The target was a PIN domain-containing protein from the Terrabacteria group.

Target sequence: MSVPIVYDVNVLVTAAASGNSPFRSWPSPPPTSGNASADCVGVANDAAEFSLWLSPHILSNTDRVLSQLFKWEQDRVDAYLAALDAIVEQSGGEVIDPPRTVHDCPDHEDNLVLDLAAEVGALLVVSNDADLISMSPWRGTPIVTPEVFRQKVDGMRRHTRRTR

Starting minibinder sequence: SRRRRRLLRELVRFARQAADRALTMPDELFVAVVRFEMALPDATDDELERVADALEANAGGSHDEMIEILREVADRVEERLR

Backbone model:
């Protein structure tokens, strides 16, 4: 029913930790933010068009960055990861550990994101990483910034409202 | 069936390619691609055959024609599920 999408670790981290994050007020977030990465997580949370897929690697790295670099208390990190798990389930995605078949990127962690995208047949990958974006389209799969994805979804939803 | 699975794989691959084009084109194409992919699991074998044939016949055609082809199957599936 839903169209699979994959978010890079940096999108999940920026969604949580950058200014205007709705995840400080989860589960009652503000209606919109100045945080395009958080808006992308909200697109999946809407469970309208897209299923969010994650891997243990993406979750583990999100945990590490928030706890070790941003110094979040573990209870806060755990609550955010639980929110992501709920969004994955609600959107119709799953947390899966894909086979390791991608070696295209110099950065091993980027290959692991693309392993997930290939396994689930993602419509697109969202990332802030310029090196990963420069590979777009990767095997026909677009890799776009959160700003580009949010803009396209906003346009899509405006169009859908006009034709209802 | 084996034919249905083959058709679905081909149509998802097409949707991926169309999504990449849709990122630089009018929002209507992106909408059509997303609705199309959402409809595929619920399309009948006849609907899959017709859309595959229509997309093949339109190869290299205009994006307006592509939008209409994708819309037709999505509209039929959505109406049936309403």
């Amino acid at each position: 029913m839903s169209v699979p999408i994959v978010y890079d670790v940096n999108v999940l981290v920026t969604a949580a930790a950058s200014g205007n994050s709705p995840f400080r007020s989860w589960p009652s977030p503000p209606p919109t933010s100045g945080n395009a990465s958080a808006d992308c997580v909200g697109v999946a949370n809407d469970a309208a068009e897209f299923s969010l897929w994650l891997s243990p690697h993406i979750l583990s790295n999100t945990d590490r960055v928030l706890s070790q670099l941003f110094k979040w208390e573990q209870d806060r990190v755990d609550a955010y990861l639980a929110a992501l798990d709920a969004i994955v389930e609600q959107s119709g995605g799953e947390v899966i550990d894909p086979p390791r078949t991608v070696h295209d990127c110099p950065d091993h962690e980027d290959n692991l994101v693309l392993d997930l995208a290939a396994e689930v047949g993602a419509l697109l990958v969202v990332s802030n990483d310029a090196d990963l974006i420069s590979m777009s389209p990767w095997r026909g799969t677009p890799i776009v910034t959160p700003e580009v994805f949010r803009q396209k979804v906003d346009g899509m939803r405006r169009h859908t409202r006009r034709t209802r | 069936s084996r034919r249905r699975r083959r058709l679905l794989r081909e149509l998802v691959r097409f949707a991926r390619q169309a999504a990449d084009r849709a990122l630089t084109m009018p929002d209507e194409l992106f909408v059509a691609v997303v609705r199309f992919e959402m409809a595929l699991p619920d399309a009948t074998d006849d609907e899959l055959e017709r859309v595959a044939d229509a997309l093949e016949a339109n190869a290299g055609g205009s994006h307006d024609e592509m939008i209409e082809i994708l819309r037709e199957v999505a509209d039929r599936v959505e109406e049936r599920l309403r």

All structures and outcomes described here were computed, and none was confirmed by experiment.

Introduced together into the starting binder, Val31 to Glu and Glu37 to Trp produced a large predicted gain in binding. Both sat in helix 2. Glu37 had touched only target Val3, whereas Trp37 also reached Pro4 and Leu123, a nonpolar patch that plausibly suited an indole better than a carboxylate. Glu31 kept the valine's contacts with target Met156 and His159. Elsewhere in the binder, Phe30 gained target Leu124, Arg71 formed a hydrogen bond to target His159, and Leu23 lost target Pro142. Neither substitution could be credited alone, and the pair became the current lead.

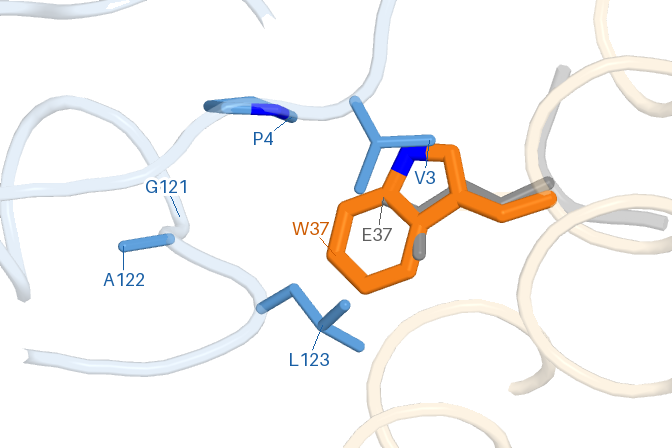
Glu37 to Trp, with the old side chain in gray, the new one in orange, and target residues including Val3, Pro4 and Leu123 in blue. Only one of the repeated predictions is pictured each time, with dashes for its possible hydrogen bonds; the text goes by what most predictions agree on, which may be fewer bonds.

When Leu23 to Arg and Glu78 to Val were applied in round 2, predicted binding fell sharply. Leu23, in helix 1, had rested on target Val144, but the arginine only grazed target Pro137. Despite some new contacts elsewhere, binder Arg16 and Ala19 both lost target Leu123, and Arg16 lost its hydrogen bond to target Gly121. Position 78, in helix 4, made no lasting contact, so a charge at a nonpolar site was the likelier, though unproven, cause. Neither substitution was kept.

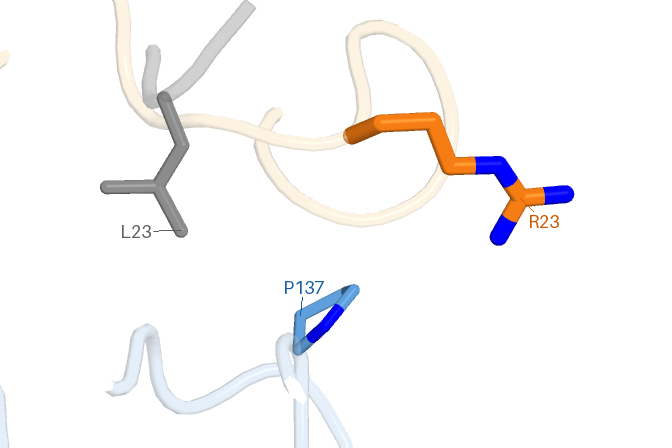
Leu23 to Arg near target Pro137, with the old binder laid onto the new pose.

Round 3 concerned Leu29 to Ala, and modelled binding improved. Neither side chain at this helix 2 position engaged the target consistently. Binder Glu31 replaced Arg71 as the hydrogen-bond partner of target His159, which hinted at an indirect effect on how the helix sat. Ala29 was carried forward.

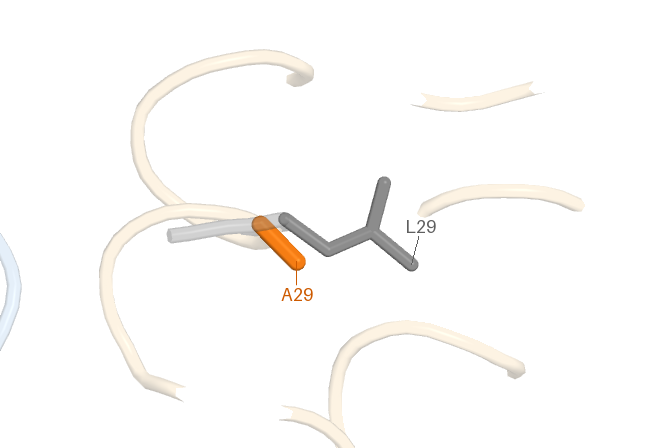
Leu29 to Ala, with no target residue close enough to be drawn.

Added to the current lead in round 4, Ala52 to Leu produced a predicted gain in binding. Position 52, in helix 3, had no stable target contact before or after. Binder Glu31 gained a hydrogen bond to the backbone of target Thr160, while binder Phe30 lost contact with target Leu123. The larger side chain may have adjusted the binder's internal packing, although the contacts did not establish this. Leu52 was retained.

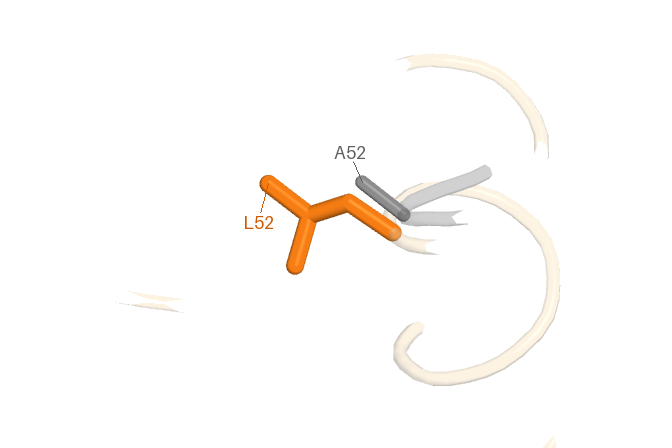
Ala52 to Leu, with no target residue within drawing range.

When Phe30 to Arg was applied in round 5, predicted binding dropped steeply. From helix 2, the phenyl ring had nestled among target Phe50, Leu124, Phe149, Lys152 and Met156. The arginine variant could not be placed reliably on the target and was discarded. A mostly hydrophobic pocket bordered by a lysine was probably a poor site for a positive charge.

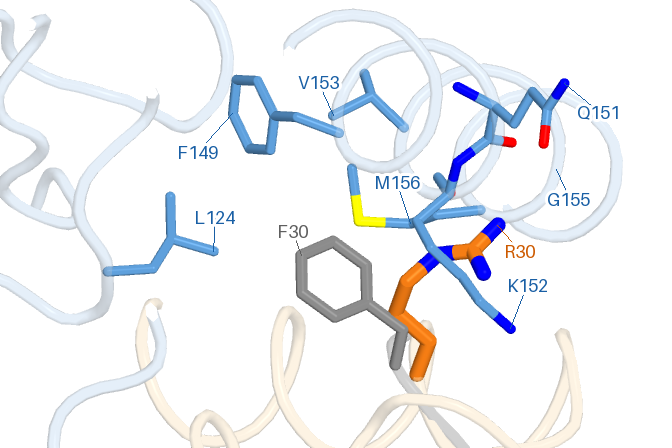
Phe30 to Arg, laid onto the earlier design's pose, among target residues including Leu124, Phe149, Lys152 and Met156.

The substitution in round 6 was Arg16 to Met, and computed binding worsened. Arg16, in helix 1, had donated a hydrogen bond to the backbone of target Gly121 and lain against Ala122, Leu123 and Thr141. Methionine, which lacks a side-chain donor, merely touched Gly121. A new contact between binder Val33 and target Leu123 apparently did not compensate, and Arg16 stayed.

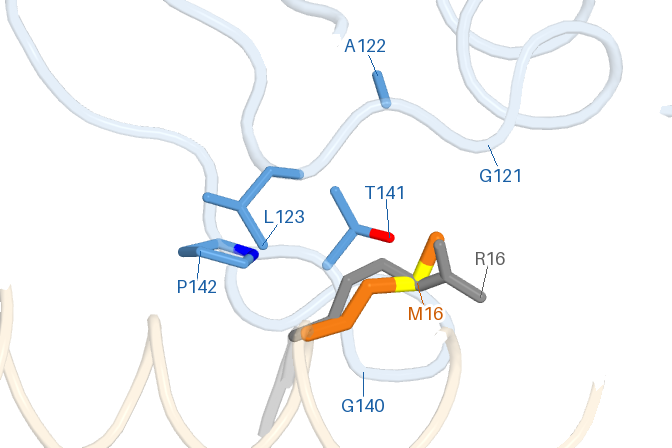
Arg16 to Met beside target residues including Gly121, Ala122, Leu123 and Thr141.

Introduced in round 7, Met38 to Ile produced no net change in predicted binding. The isoleucine, in helix 2, preserved the contact with target Glu49 and added one with Val3. Either nonpolar side chain seemed adequate here, and the current lead kept methionine.

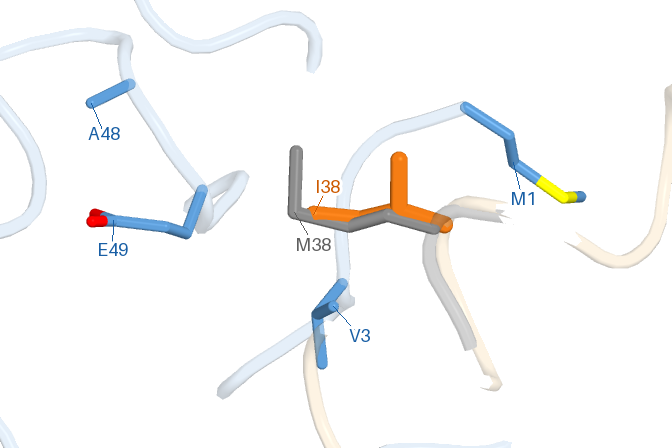
Met38 to Ile with target Met1, Val3, Ala48 and Glu49.

With Glu78 to Asp applied in round 8, modelled binding stayed flat. The substitution shortened a helix 4 side chain while preserving its charge, and neither form held a contact with the target. It was not adopted.

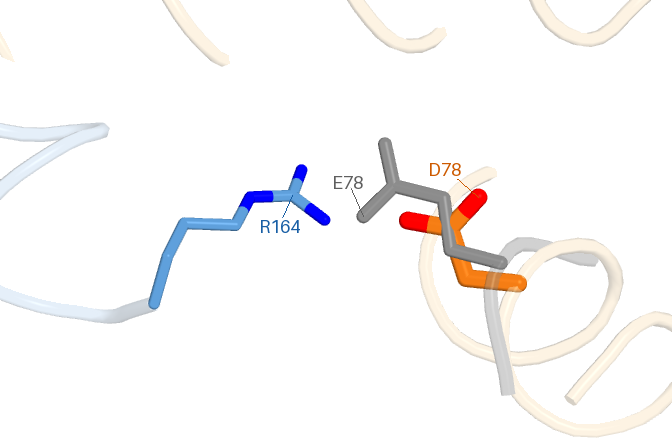
Glu78 to Asp with target Arg164.

Round 9 examined Asp53 to Ala, and predicted binding held. This helix 3 position formed no persistent target contact with or without its carboxylate, which suggested that the charge mattered little to the interface. The current lead was unchanged.

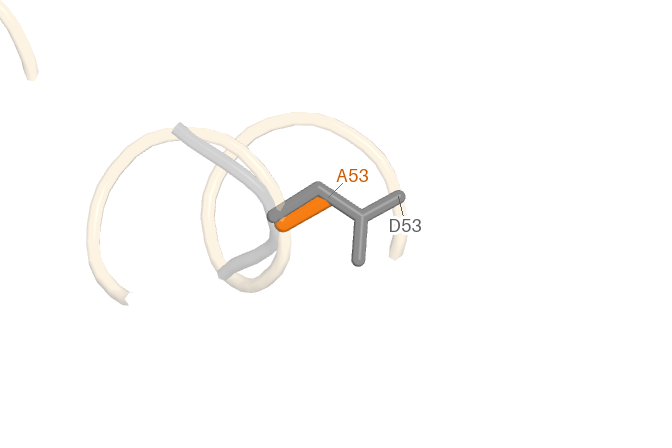
Asp53 to Ala, with no target residue near enough to show.

Placed in the current lead in round 10, Pro26 to Gly made no net difference to computed binding. Both residues, in the loop between helices 1 and 2, only brushed target Lys152. The neighboring binder Asp27 lost its salt bridge to that lysine, so the bridge appeared dispensable, at least in this variant. Pro26 remained.

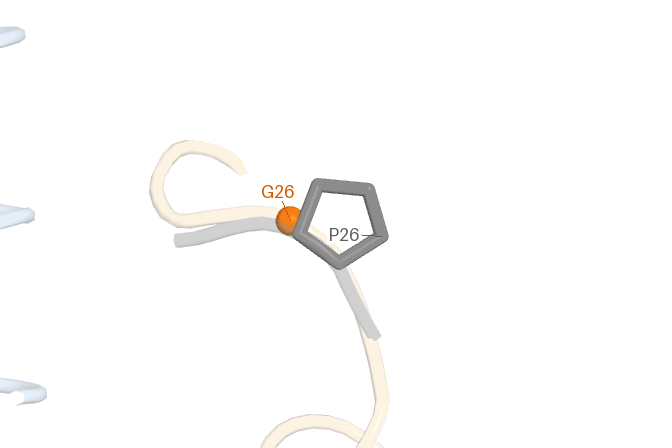
Pro26 to Gly, with no target residue close enough to appear.

When Asp27 to Arg and Glu78 to Asp were applied in round 11, predicted binding declined greatly. Asp27, in helix 2, had paired with target Lys152 and rested against Gly155, but the variant had no dependable bound arrangement. Because Glu78 to Asp alone had been neutral, Arg27 was the probable cause. Round 10 argued against the missing salt bridge as the whole explanation, leaving repulsion from Lys152 or added bulk as candidates. The pair was dropped.

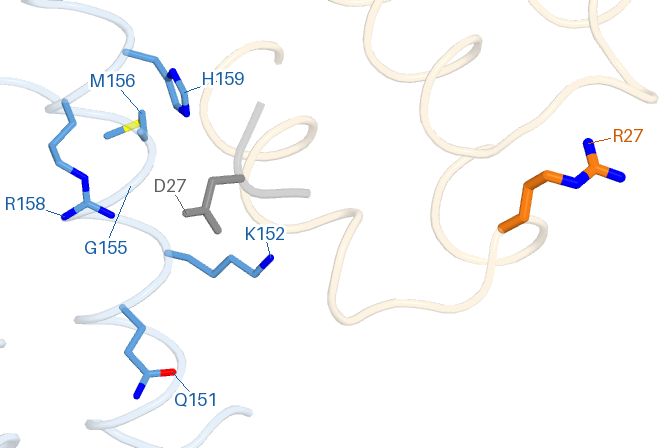
Asp27 to Arg, laid onto the earlier design's pose, near target residues including Lys152, Gly155 and Arg158.

Round 12 combined Arg16 to Lys with Phe30 to His, and modelled binding worsened markedly. The binder's position on the target became uncertain, so no new contacts could be assigned. Lysine may have failed to reproduce the arginine's hydrogen bond to target Gly121, and the smaller, more polar histidine may have suited the pocket around target Phe149 poorly. The two effects were not separable, and neither substitution was kept.

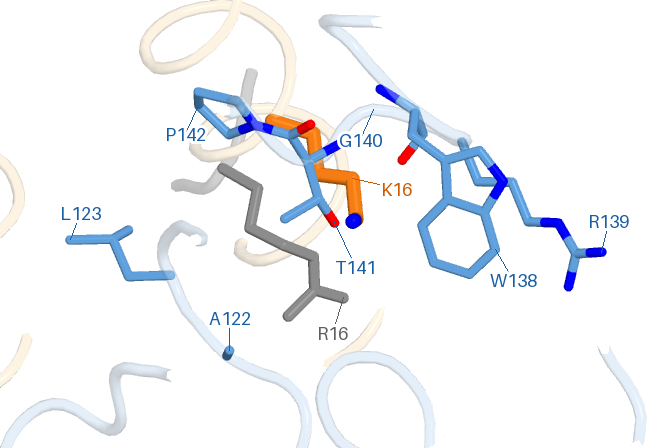
Arg16 to Lys, laid onto the earlier design's pose, near target residues including Ala122, Leu123 and Thr141.

Introduced in round 13, Leu23 to Phe left predicted binding about the same. Where leucine had touched target Val144, the ring also reached Leu124, Pro142, Val148, Phe149 and Lys152, and binder Trp37 gained a hydrogen bond to the backbone of target Ser2. The contacts did not explain why this broader footprint brought no benefit. The current lead retained Leu23.

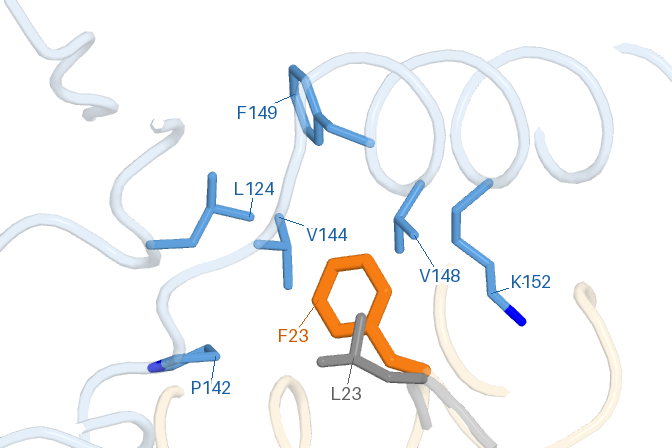
Leu23 to Phe among target Leu124, Pro142, Val144, Val148, Phe149 and Lys152.

Once Asp27 to Asn and Trp37 to Val were applied in round 14, computed binding went down. The neutral Asn27 stayed against target Gly155 but lacked the salt bridge to Lys152. Trp37 had covered target Met1, Val3, Pro4 and Leu123, of which valine reached only Val3. Binder Arg16 also switched its hydrogen bond from target Gly121 to Thr141, and binder Glu31 lost its bond to the target Thr160 backbone. Reduced nonpolar coverage was a plausible cause, although neither substitution was tested alone. Both were set aside.

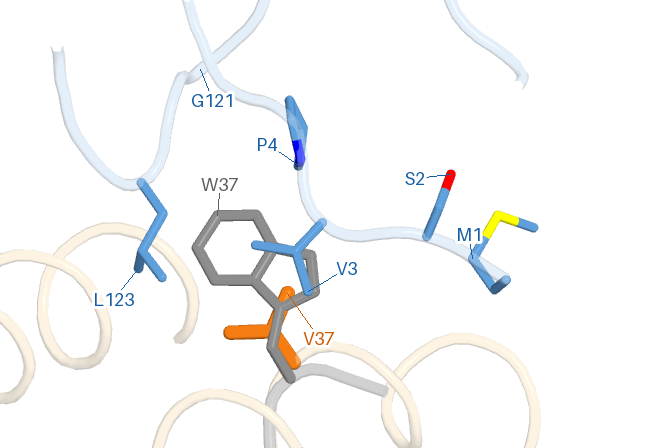
Trp37 to Val with target residues including Met1, Val3, Pro4 and Leu123.

Round 15 concerned Phe30 to Leu, and predicted binding became far weaker. Leucine kept only target Lys152, giving up Phe50, Leu124, Phe149 and Met156, and binder Glu31 again lost its bond to the target Thr160 backbone. Hydrophobicity alone therefore seemed insufficient for this pocket, which probably needed the size and flat shape of a phenyl ring as well. Phe30 was kept.

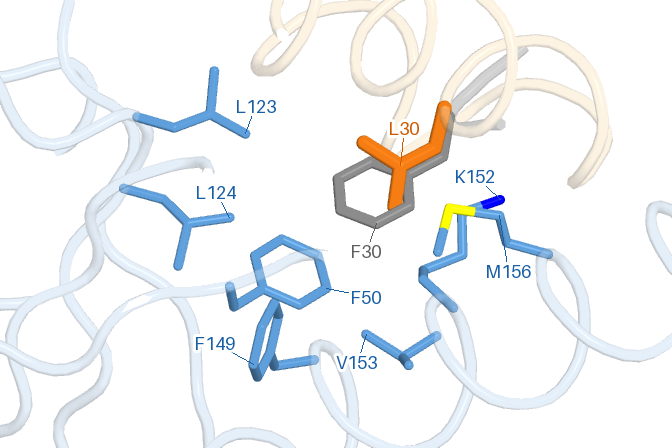
Phe30 to Leu among target residues including Phe50, Leu124, Phe149, Lys152 and Met156.

Introduced together in round 16, Glu31 to Lys and Val34 to Pro produced a large predicted loss in binding. Lys31 still touched target Met156 but traded the glutamate's hydrogen bonds with Thr160 for one to the His159 backbone. Val34 had contacted target Glu49, Phe50 and Met156, whereas proline held only Met156, and binder Phe30 also lost target Phe50. Lacking a backbone amide hydrogen, proline may have distorted helix 2, though the charge reversal could also have contributed. The pair was not carried forward.

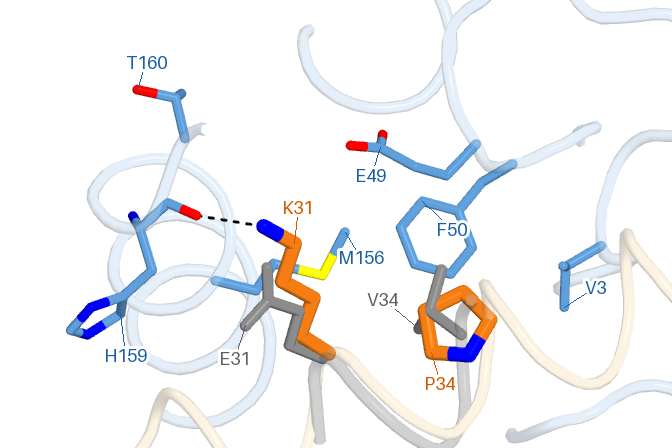
Glu31 to Lys and Val34 to Pro with target residues including Glu49, Phe50, Met156, His159 and Thr160.

The best design overall came from round 4 and was predicted to bind far better than the start, with a confidently modelled interface. It carried Leu29 to Ala, Val31 to Glu, Glu37 to Trp and Ala52 to Leu.

Final sequence: SRRRRRLLRELVRFARQAADRALTMPDEAFEAVVRFWMALPDATDDELERVLDALEANAGGSHDEMIEILREVADRVEERLR

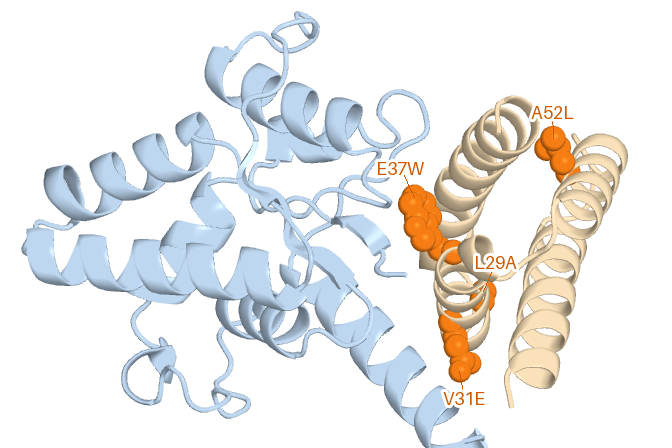
The whole final complex, with the target in pale blue, the binder in pale orange, and side chains that differ from the start as orange spheres.

Overall, the predictions favored a binder whose helix 2 presented well-fitted nonpolar side chains: phenylalanine at position 30 for the target pocket of Phe50, Leu124, Phe149 and Met156, valine at 34 beside it, and tryptophan at 37 across the target's N-terminal residues and Leu123. Around these they favored binder Arg16 against the target Gly121 backbone, Asp27 near target Lys152, and Glu31 near target His159 and Thr160, although the evidence for positions 27, 31, 34 and 37 came from paired substitutions. Binder position 23 accepted leucine or phenylalanine and position 38 methionine or isoleucine, while Ala29 and Leu52 helped without steadily touching the target. The predictions disfavored arginine at binder positions 23, 27 and 30, a smaller side chain at 30, methionine at 16, and probably proline at 34 within helix 2.